The target was the Ner winged helix-turn-helix DNA-binding domain-containing protein from Tistrella.

Target sequence: MTLSVPTDPYVRTAWIVMQLRLRNTSLAEIARAHGWSKSVVSQALRSPLYLQEVAIADALDLTPEALFPERYDAAGHRRHPVKSTARSGGRNVEGKRPRRHAGAA

Starting nanobody, numbered sequentially along the chain: AVQLQASGGGFVQPGGSLRLSCAASGFAFSYRIMGWFRQAPGKEREFVSAIYPNGGDTYYADSVKGRFTISRDNSKNTVYLQMNSLRAEDTATYYCAARNVGGFPPSDEEAYRYWGQGTQVTVSS

Here is the predicted structure of the unmutated complex.
């Protein structure tokens, strides 16, 4: 059965928390596993923070596009800047320039 | 497609060292817990080691603590197992595996969704 991601951002936030709990995880566990603050992971629910949104989506076995479709265009390209390694605006937490993310094969 | 390709196995004398590598593709490697498991002929597969996405949280089976070191390079999508002071009982096929972040113990084999084909380590006594 395919999971239906809510379109309303406030409903989606509650839904994400529930789905993580069903998988015995949480925003706090995701933050700890990555060495991030919980607040930055929580912020990704409302704002386009690429690294954290990918981590949340991955924990739910979804692509970032499926979880936050408004952040991507029809071709699957991200509408907002992402963090890059060391040299430009929009940097990931590990300092790597983001590459195109394929979902699970 | 998801691929986990383990390499670096071989023959080694007791007390020797080997370094295993596992190159990953087809999934978000830097967001996953990576683990090593091993299976000797006629035995059940057993947990060896695991490493969290941050690279700093590591776990080891008691039988390998102090001898084996797990590490990862997220820029190369690769996890490593440095095996020192090898013993005959370390002879096995070593498998790398990947799982989602979660609250289950990192040794929980059933939590690992993706598995490599393995690499053979033989420690001749």
């Amino acid at each position: 059965m395919t999971l239906s991601v809510p379109t309303d951002p406030y409903v989606r936030t509650a839904w994400i928390v529930m789905q993580l709990r069903l998988r015995n995880t949480s925003l706090a566990e995701i933050a700890r596993a990555h060495g991030w603050s919980k607040s930055v992971v929580s912020q990704a629910l409302r704002s386009p923070l690429y690294l954290q949104e990918v981590a949340i989506a991955d924990a739910l076995d979804l692509t970032p596009e499926a979880l936050f479709p408004e952040r991507y265009d029809a071709a699957g390209h991200r509408r907002h800047p992402v963090k890059s390694t060391a040299r430009s605006g929009g940097r990931n937490v590990e300092g790597k320039r983001p590459r195109r993310h394929a979902g699970a094969a | 497609a998801v691929q986990l390709q383990a390499s670096g196995g071989g023959f080694v004398q007791p007390g020797g060292s080997l370094r295993l590598s596992c190159a990953a593709s087809g999934f978000a490697f830097s967001y996953r817990i990576m683990g090593w498991f091993r299976q000797a002929p006629g035995k059940e597969r057993e947990f060896v080691s695991a490493i969290y996405p941050n690279g700093g949280d590591t776990y080891y089976a008691d039988s390998v603590k102090g001898r084996f070191t797990i590490s990862r390079d997220n820029s190369k999508n690769t996890v490593y197992l440095q095996m020192n002071s090898l013993r005959a009982e370390d002879t096995a096929t070593y498998y790398c595996a990947a799982r989602n972040v979660g609250g289950f113990p990192p040794s929980d084999e059933e939590a690992y969704r993706y598995w490599g084909q393995g690499t053979q380590v033989t420690v001749s006594s």

All structures and binding changes described here were computed predictions, and none was checked by experiment.

## Round 1: Position 101

The first mutation put asparagine in place of Val101, a residue in the binder's CDR3 loop that rested against target Ala33. The variant was predicted to bind far more weakly than the start, which remained the running best. No reliable binding arrangement emerged, but a polar amide probably suited alanine's methyl group poorly.

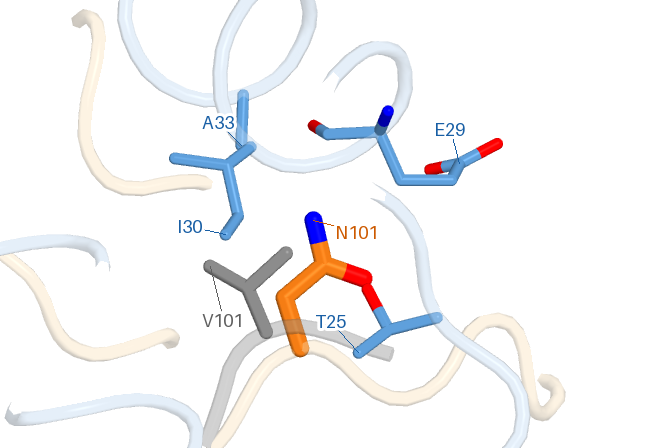
Asparagine (orange) in place of Val101 (gray), overlaid on the earlier design's pose, with target Thr25, Glu29, Ile30 and Ala33 (blue). Throughout, dashed lines are the polar contacts of just the one model drawn; only those that persist from model to model count as bonds in the text.

## Round 2: Position 103

Next came lysine in place of Gly103, whose backbone hydrogen-bonded to that of target Asn24. Predicted affinity rose, and this became the running best. Lysine kept the bond and lay against target Asn24, Thr25 and Glu29. Its long side chain likely covered surface that glycine could not, while bringing a positive charge near the glutamate.

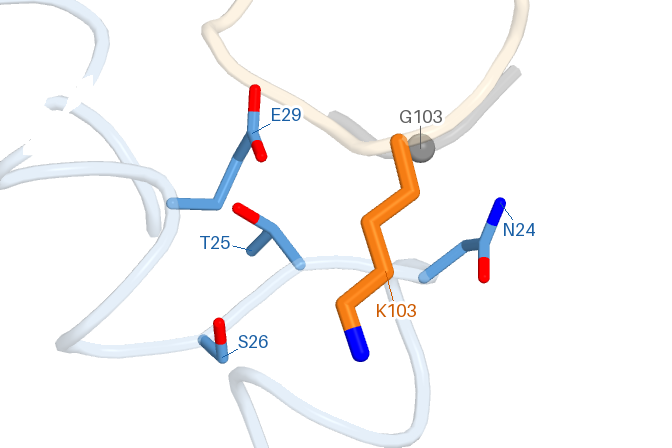
Lysine in place of Gly103, with target Asn24, Thr25, Ser26 and Glu29.

## Round 3: Position 103

Serine was tried in place of Lys103, which touched target Asn24, Thr25 and Glu29. The mutation was computed to be strongly unfavorable. Serine added a hydrogen bond to the Asn24 backbone but packed only against Glu29, and binder Val101 lost contact with target Ile30. The extra bond apparently could not repay the lost packing and charge.

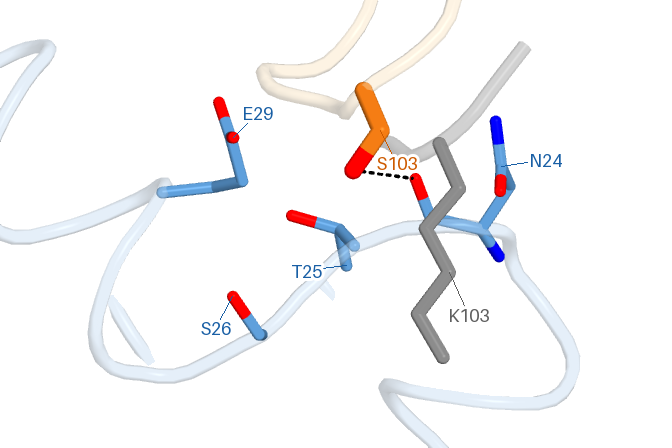
Serine in place of Lys103, with target Asn24, Thr25, Ser26 and Glu29.

## Round 4: Position 103

This round put proline in place of Lys103, whose contacts included the backbone bond to target Asn24. Predicted affinity fell sharply, and the binder could not be placed with confidence. Proline lacks a backbone amide hydrogen and restricts loop shape, either of which could have disrupted that pairing.

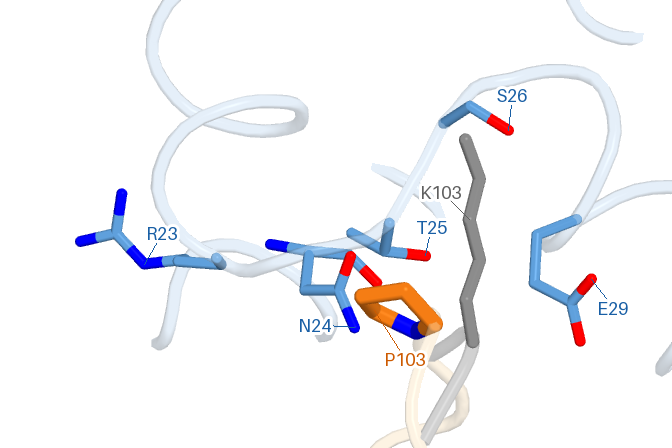
Proline in place of Lys103, overlaid on the earlier design's pose, with target Arg23 through Ser26 and Glu29.

## Round 5: Position 27

In CDR1, asparagine went in place of Phe27, which had no consistent target contact. The variant was predicted to bind much more weakly and gave no dependable complex. Interface contacts did not explain this, though the aromatic ring may have supported the loop from within the nanobody.

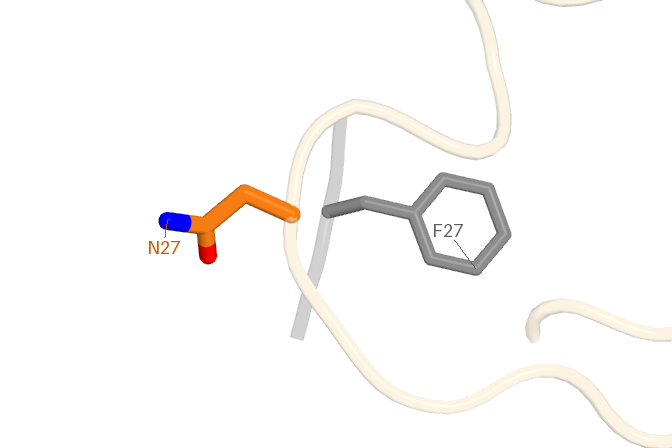
Asparagine in place of Phe27, with no target residue near enough to draw.

## Round 6: Position 31

Histidine was tested in place of Tyr31, which lay against target His34, Val54, Ala55 and Asp58. Predicted affinity hardly moved, so the running best kept tyrosine. Histidine preserved those contacts and hydrogen-bonded to His34, while binder Ala28 gained contact with Asp58. Either flat ring seemed able to cover this patch.

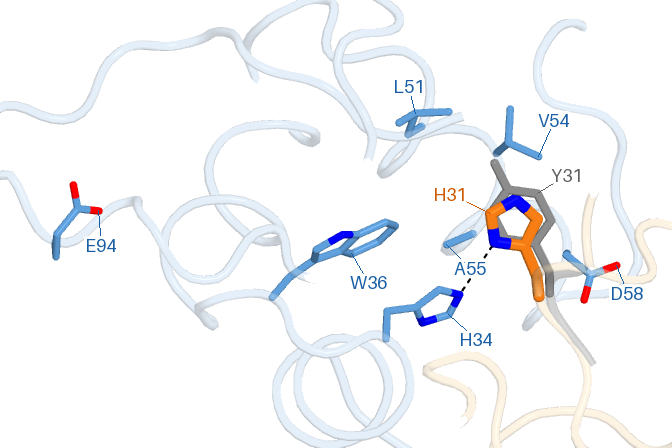
Histidine in place of Tyr31, with target residues including His34, Val54, Ala55 and Asp58.

## Round 7: Positions 57 and 113

Two mutations came together: threonine in place of Asp57 and tyrosine in place of Arg113. The old residues formed salt bridges with target Arg32 and Asp61, respectively. The pair was computed to be highly unfavorable, leaving the binder's placement uncertain. Removing both charge pairings was a plausible cause, but neither mutation was tested alone.

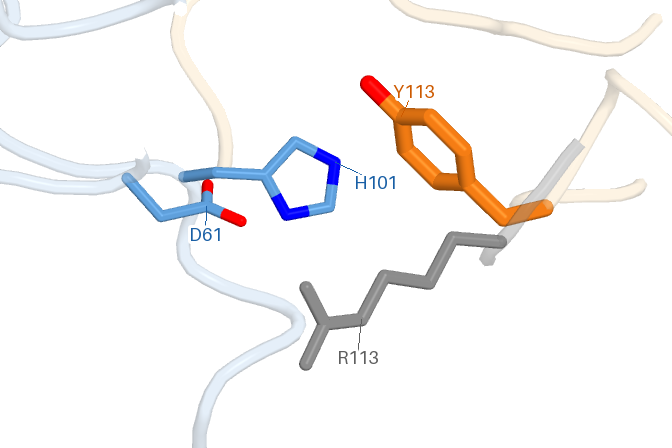
Tyrosine in place of Arg113, with target Asp61 and His101.

## Round 8: Position 52

In CDR2, arginine went in place of Tyr52, which hydrogen-bonded to target Arg32 and leaned on both it and Ala33. Predicted affinity fell steeply. No trustworthy complex was obtained, but a positive side chain beside the target's arginine may have replaced useful ring packing with repulsion.

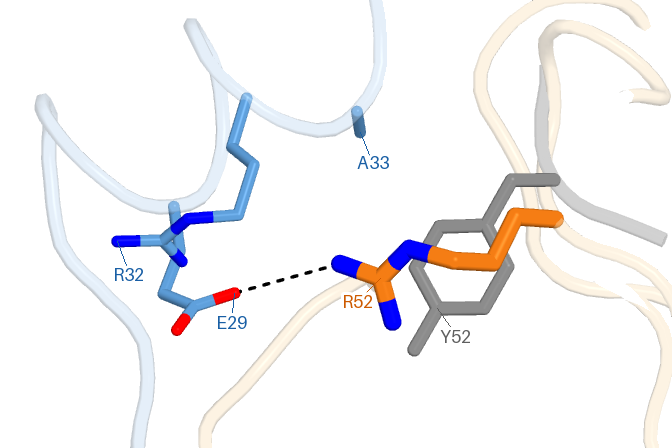
Arginine in place of Tyr52, with target Glu29, Arg32 and Ala33.

## Round 9: Position 32

Lysine was introduced in place of the binder's own Arg32, which touched target Asp58 and formed salt bridges with it and Asp61. The variant was predicted to bind more tightly and became the running best. Lysine bridged only to Asp58, while binder Asn100 moved its hydrogen bond from the Asp58 backbone to Asp61. The smaller charged group perhaps let these neighbors share the acidic patch more comfortably.

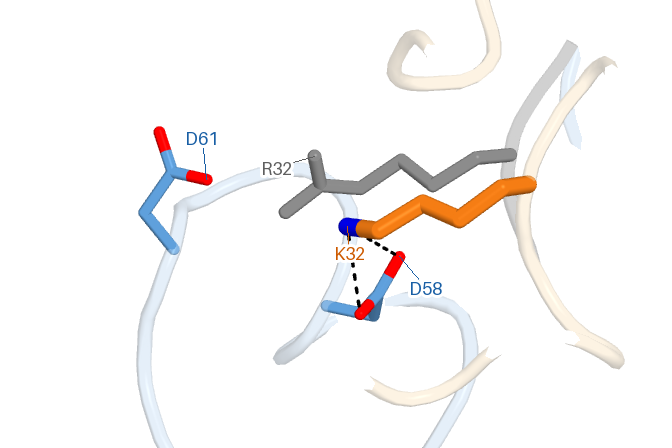
Lysine in place of binder Arg32, with target Asp58 and Asp61.

## Round 10: Position 54

Methionine went in place of Asn54, which hydrogen-bonded to the backbone of target Arg32 and Ala33 and nestled against Ala33 and His34. This was computed to be very unfavorable. Methionine only grazed His34, and binder Val101 lost a backbone hydrogen bond to target Thr25. Helix ends expose backbone groups that need polar partners, a role asparagine probably filled and methionine's side chain could not.

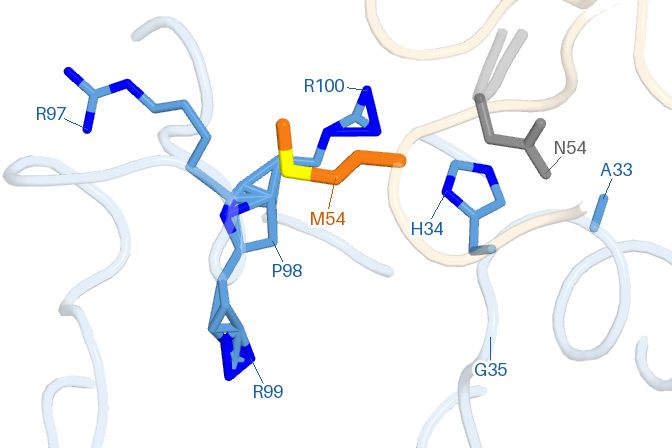
Methionine in place of Asn54, with target residues including Ala33, His34 and Gly35.

## Round 11: Positions 30 and 32

This variant combined glycine in place of Ser30, which brushed target His34, with alanine in place of Lys32, the salt-bridge partner of target Asp58. It was predicted to bind far more weakly and had no well-defined position on the target. Lost charge, a floppier CDR1 or both could have been responsible.

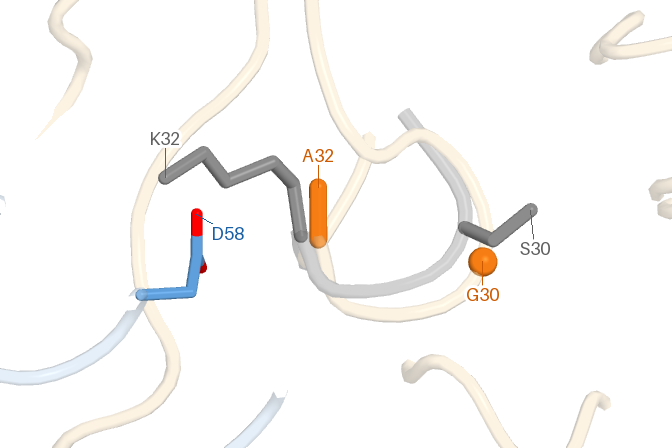
Glycine in place of Ser30 and alanine in place of Lys32, with target Asp58.

## Round 12: Positions 56 and 104

Arginine in place of Gly56, which had no lasting target contact, accompanied asparagine in place of Phe104, which rested on target Asn24. Predicted affinity rose, and both mutations entered the running best. Arg56 only skimmed target Gly35, whereas Asn104 hydrogen-bonded to Asn24. An amide may have suited that polar residue better than a nonpolar ring did, although the two mutations' contributions could not be separated.

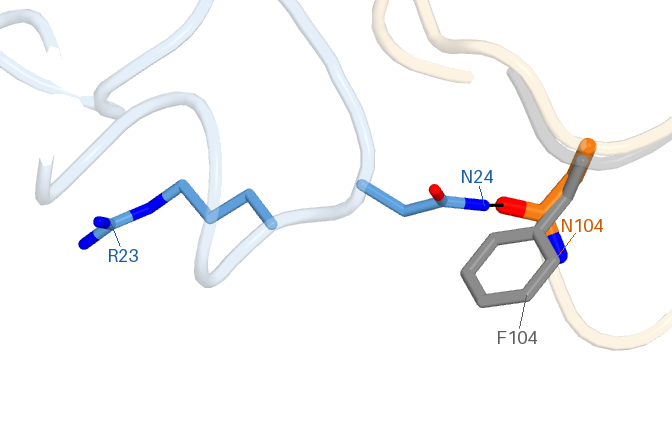
Asparagine in place of Phe104, with target Arg23 and Asn24.

## Round 13: Position 59

Valine was tried in place of Tyr59, which hydrogen-bonded to target Arg32. The change was computed to be roughly neutral, and tyrosine stayed. Valine made no persistent contact, suggesting that the bond was worth little, perhaps because water could replace it.

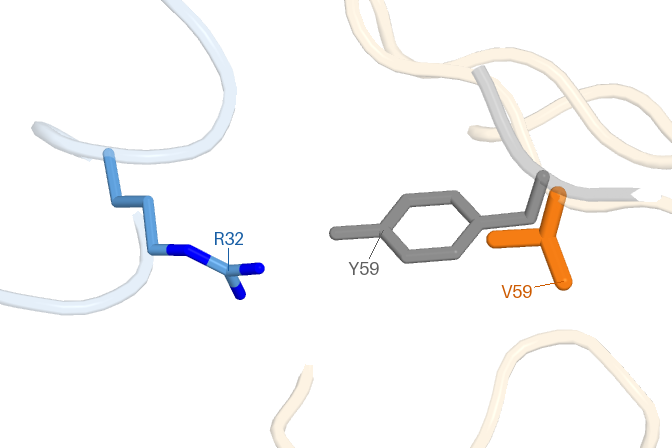
Valine in place of Tyr59, with target Arg32.

## Round 14: Positions 30 and 53

Isoleucine went in place of Ser30, which lightly touched target His34, and valine in place of Pro53, which sat against target Ala33 and His34. Predicted affinity fell a long way. Ile30 made no stable contact, and although Val53 kept proline's partners, the binder shifted. Its Tyr52 left Ala33, and its Asn54 lost hydrogen bonds to the backbone of target Arg32 and Ala33. Proline may have held CDR2 in shape, though this pair could not establish that.

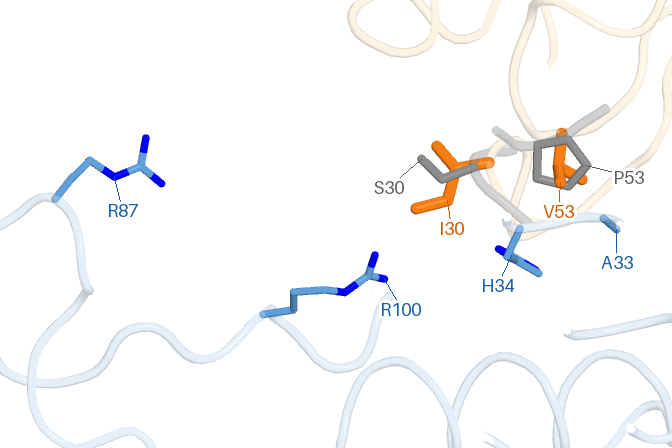
Isoleucine in place of Ser30 and valine in place of Pro53, with target Ala33, His34, Arg87 and Arg100.

## Round 15: Position 102

Arginine was tested in place of Gly102, which made glancing contact with target Asn24, Thr25 and Glu29. The variant was predicted to bind about as tightly as the running best and was not kept. Arginine hydrogen-bonded to the backbone of target Arg23 and lay against Thr25, while binder Asp57 regained its salt bridge with target Arg32. The cost of ordering a long side chain may have offset these gains.

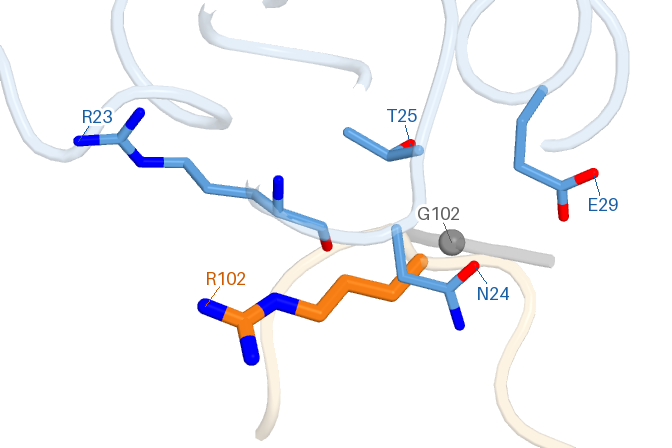
Arginine in place of Gly102, with target Arg23, Asn24, Thr25 and Glu29.

## Round 16: Positions 32 and 103

Tyrosine in place of Lys32, which bridged to target Asp58, was paired with histidine in place of Lys103, which contacted target Asn24, Thr25 and Glu29. Together they were computed to be strongly unfavorable. Histidine retained lysine's contacts and added a hydrogen bond to target Ser26. Tyr32 scarcely reached Asp58, binder Tyr31 lost contact with it, and binder Asn100 lost its bond to target Asp61. These losses pointed toward position 32, but reduced charge at 103 could also have mattered.

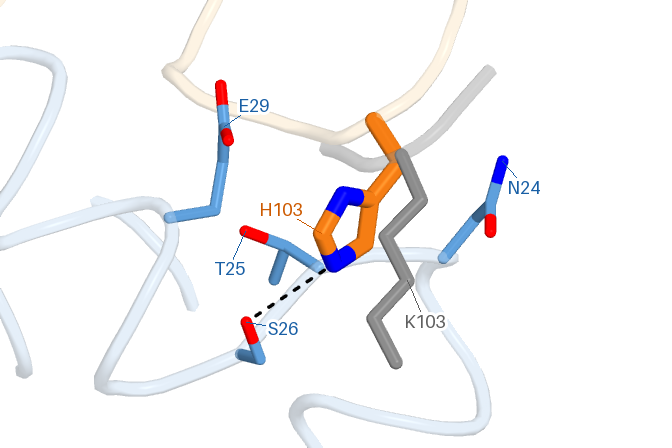
Histidine in place of Lys103, with target Asn24, Thr25, Ser26 and Glu29.

## Round 17: Position 53

Leucine went in place of Pro53, the neighbor of target Ala33 and His34. Predicted affinity fell greatly. Leucine touched both, yet the binder shifted, and its Tyr52 and Asn54 lost the same contacts as in round 14. Seeing this with a single mutation strengthened the inference that proline's rigid ring positioned its neighbors.

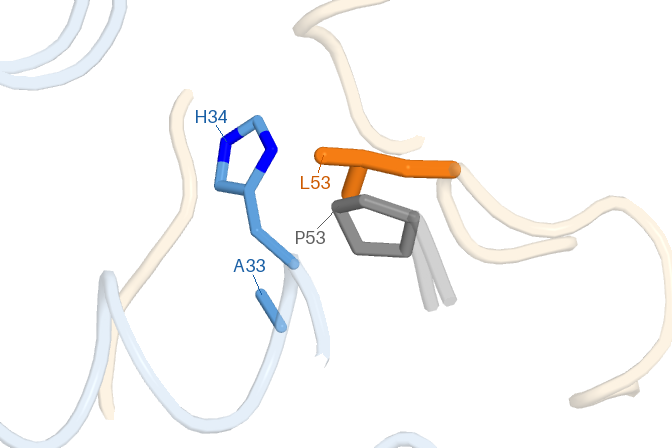
Leucine in place of Pro53, with target Ala33 and His34.

## The resulting design

The best design overall came from round 12 and was predicted to bind far more tightly than the start, with a confidently modelled interface. It carried lysine in place of both Arg32 and Gly103, arginine in place of Gly56 and asparagine in place of Phe104.

Final sequence: AVQLQASGGGFVQPGGSLRLSCAASGFAFSYKIMGWFRQAPGKEREFVSAIYPNGRDTYYADSVKGRFTISRDNSKNTVYLQMNSLRAEDTATYYCAARNVGKNPPSDEEAYRYWGQGTQVTVSS

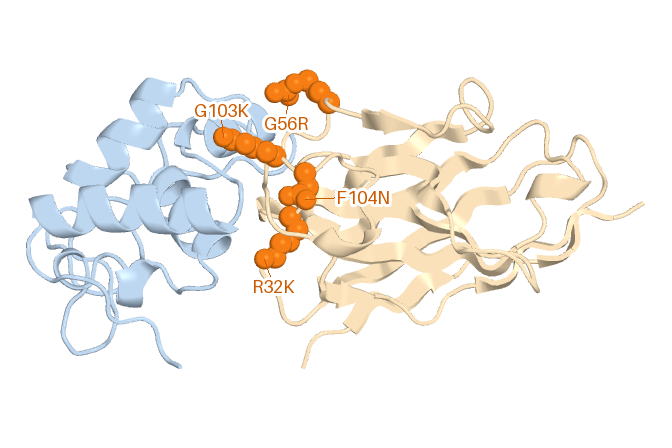
The final complex, with the target pale blue, the binder pale orange and side chains differing from the start as orange spheres.

In CDR1, the predictions favored a tyrosine or histidine ring at 31 and lysine at 32 facing target Asp58, with binder Asn100 and Arg113 meeting nearby Asp61. In CDR2, they favored aromatic Tyr52, rigid Pro53 and the Asn54 amide around target Arg32 through His34. In CDR3, they favored nonpolar Val101 against target Ile30 and Ala33, and long, positive Lys103 beside target Glu29. Binder Asn104 and Arg56 were supported only as a pair, while positions 59 and 102 each tolerated the one replacement tried.

The predictions argued against stripping charges from salt bridges, placing arginine at 52, replacing Pro53 or Asn54, putting serine or proline at 103, or exchanging Phe27 or Val101 for a polar amide. They favored preserved packing, matched charges and loop shape over simply adding hydrogen bonds.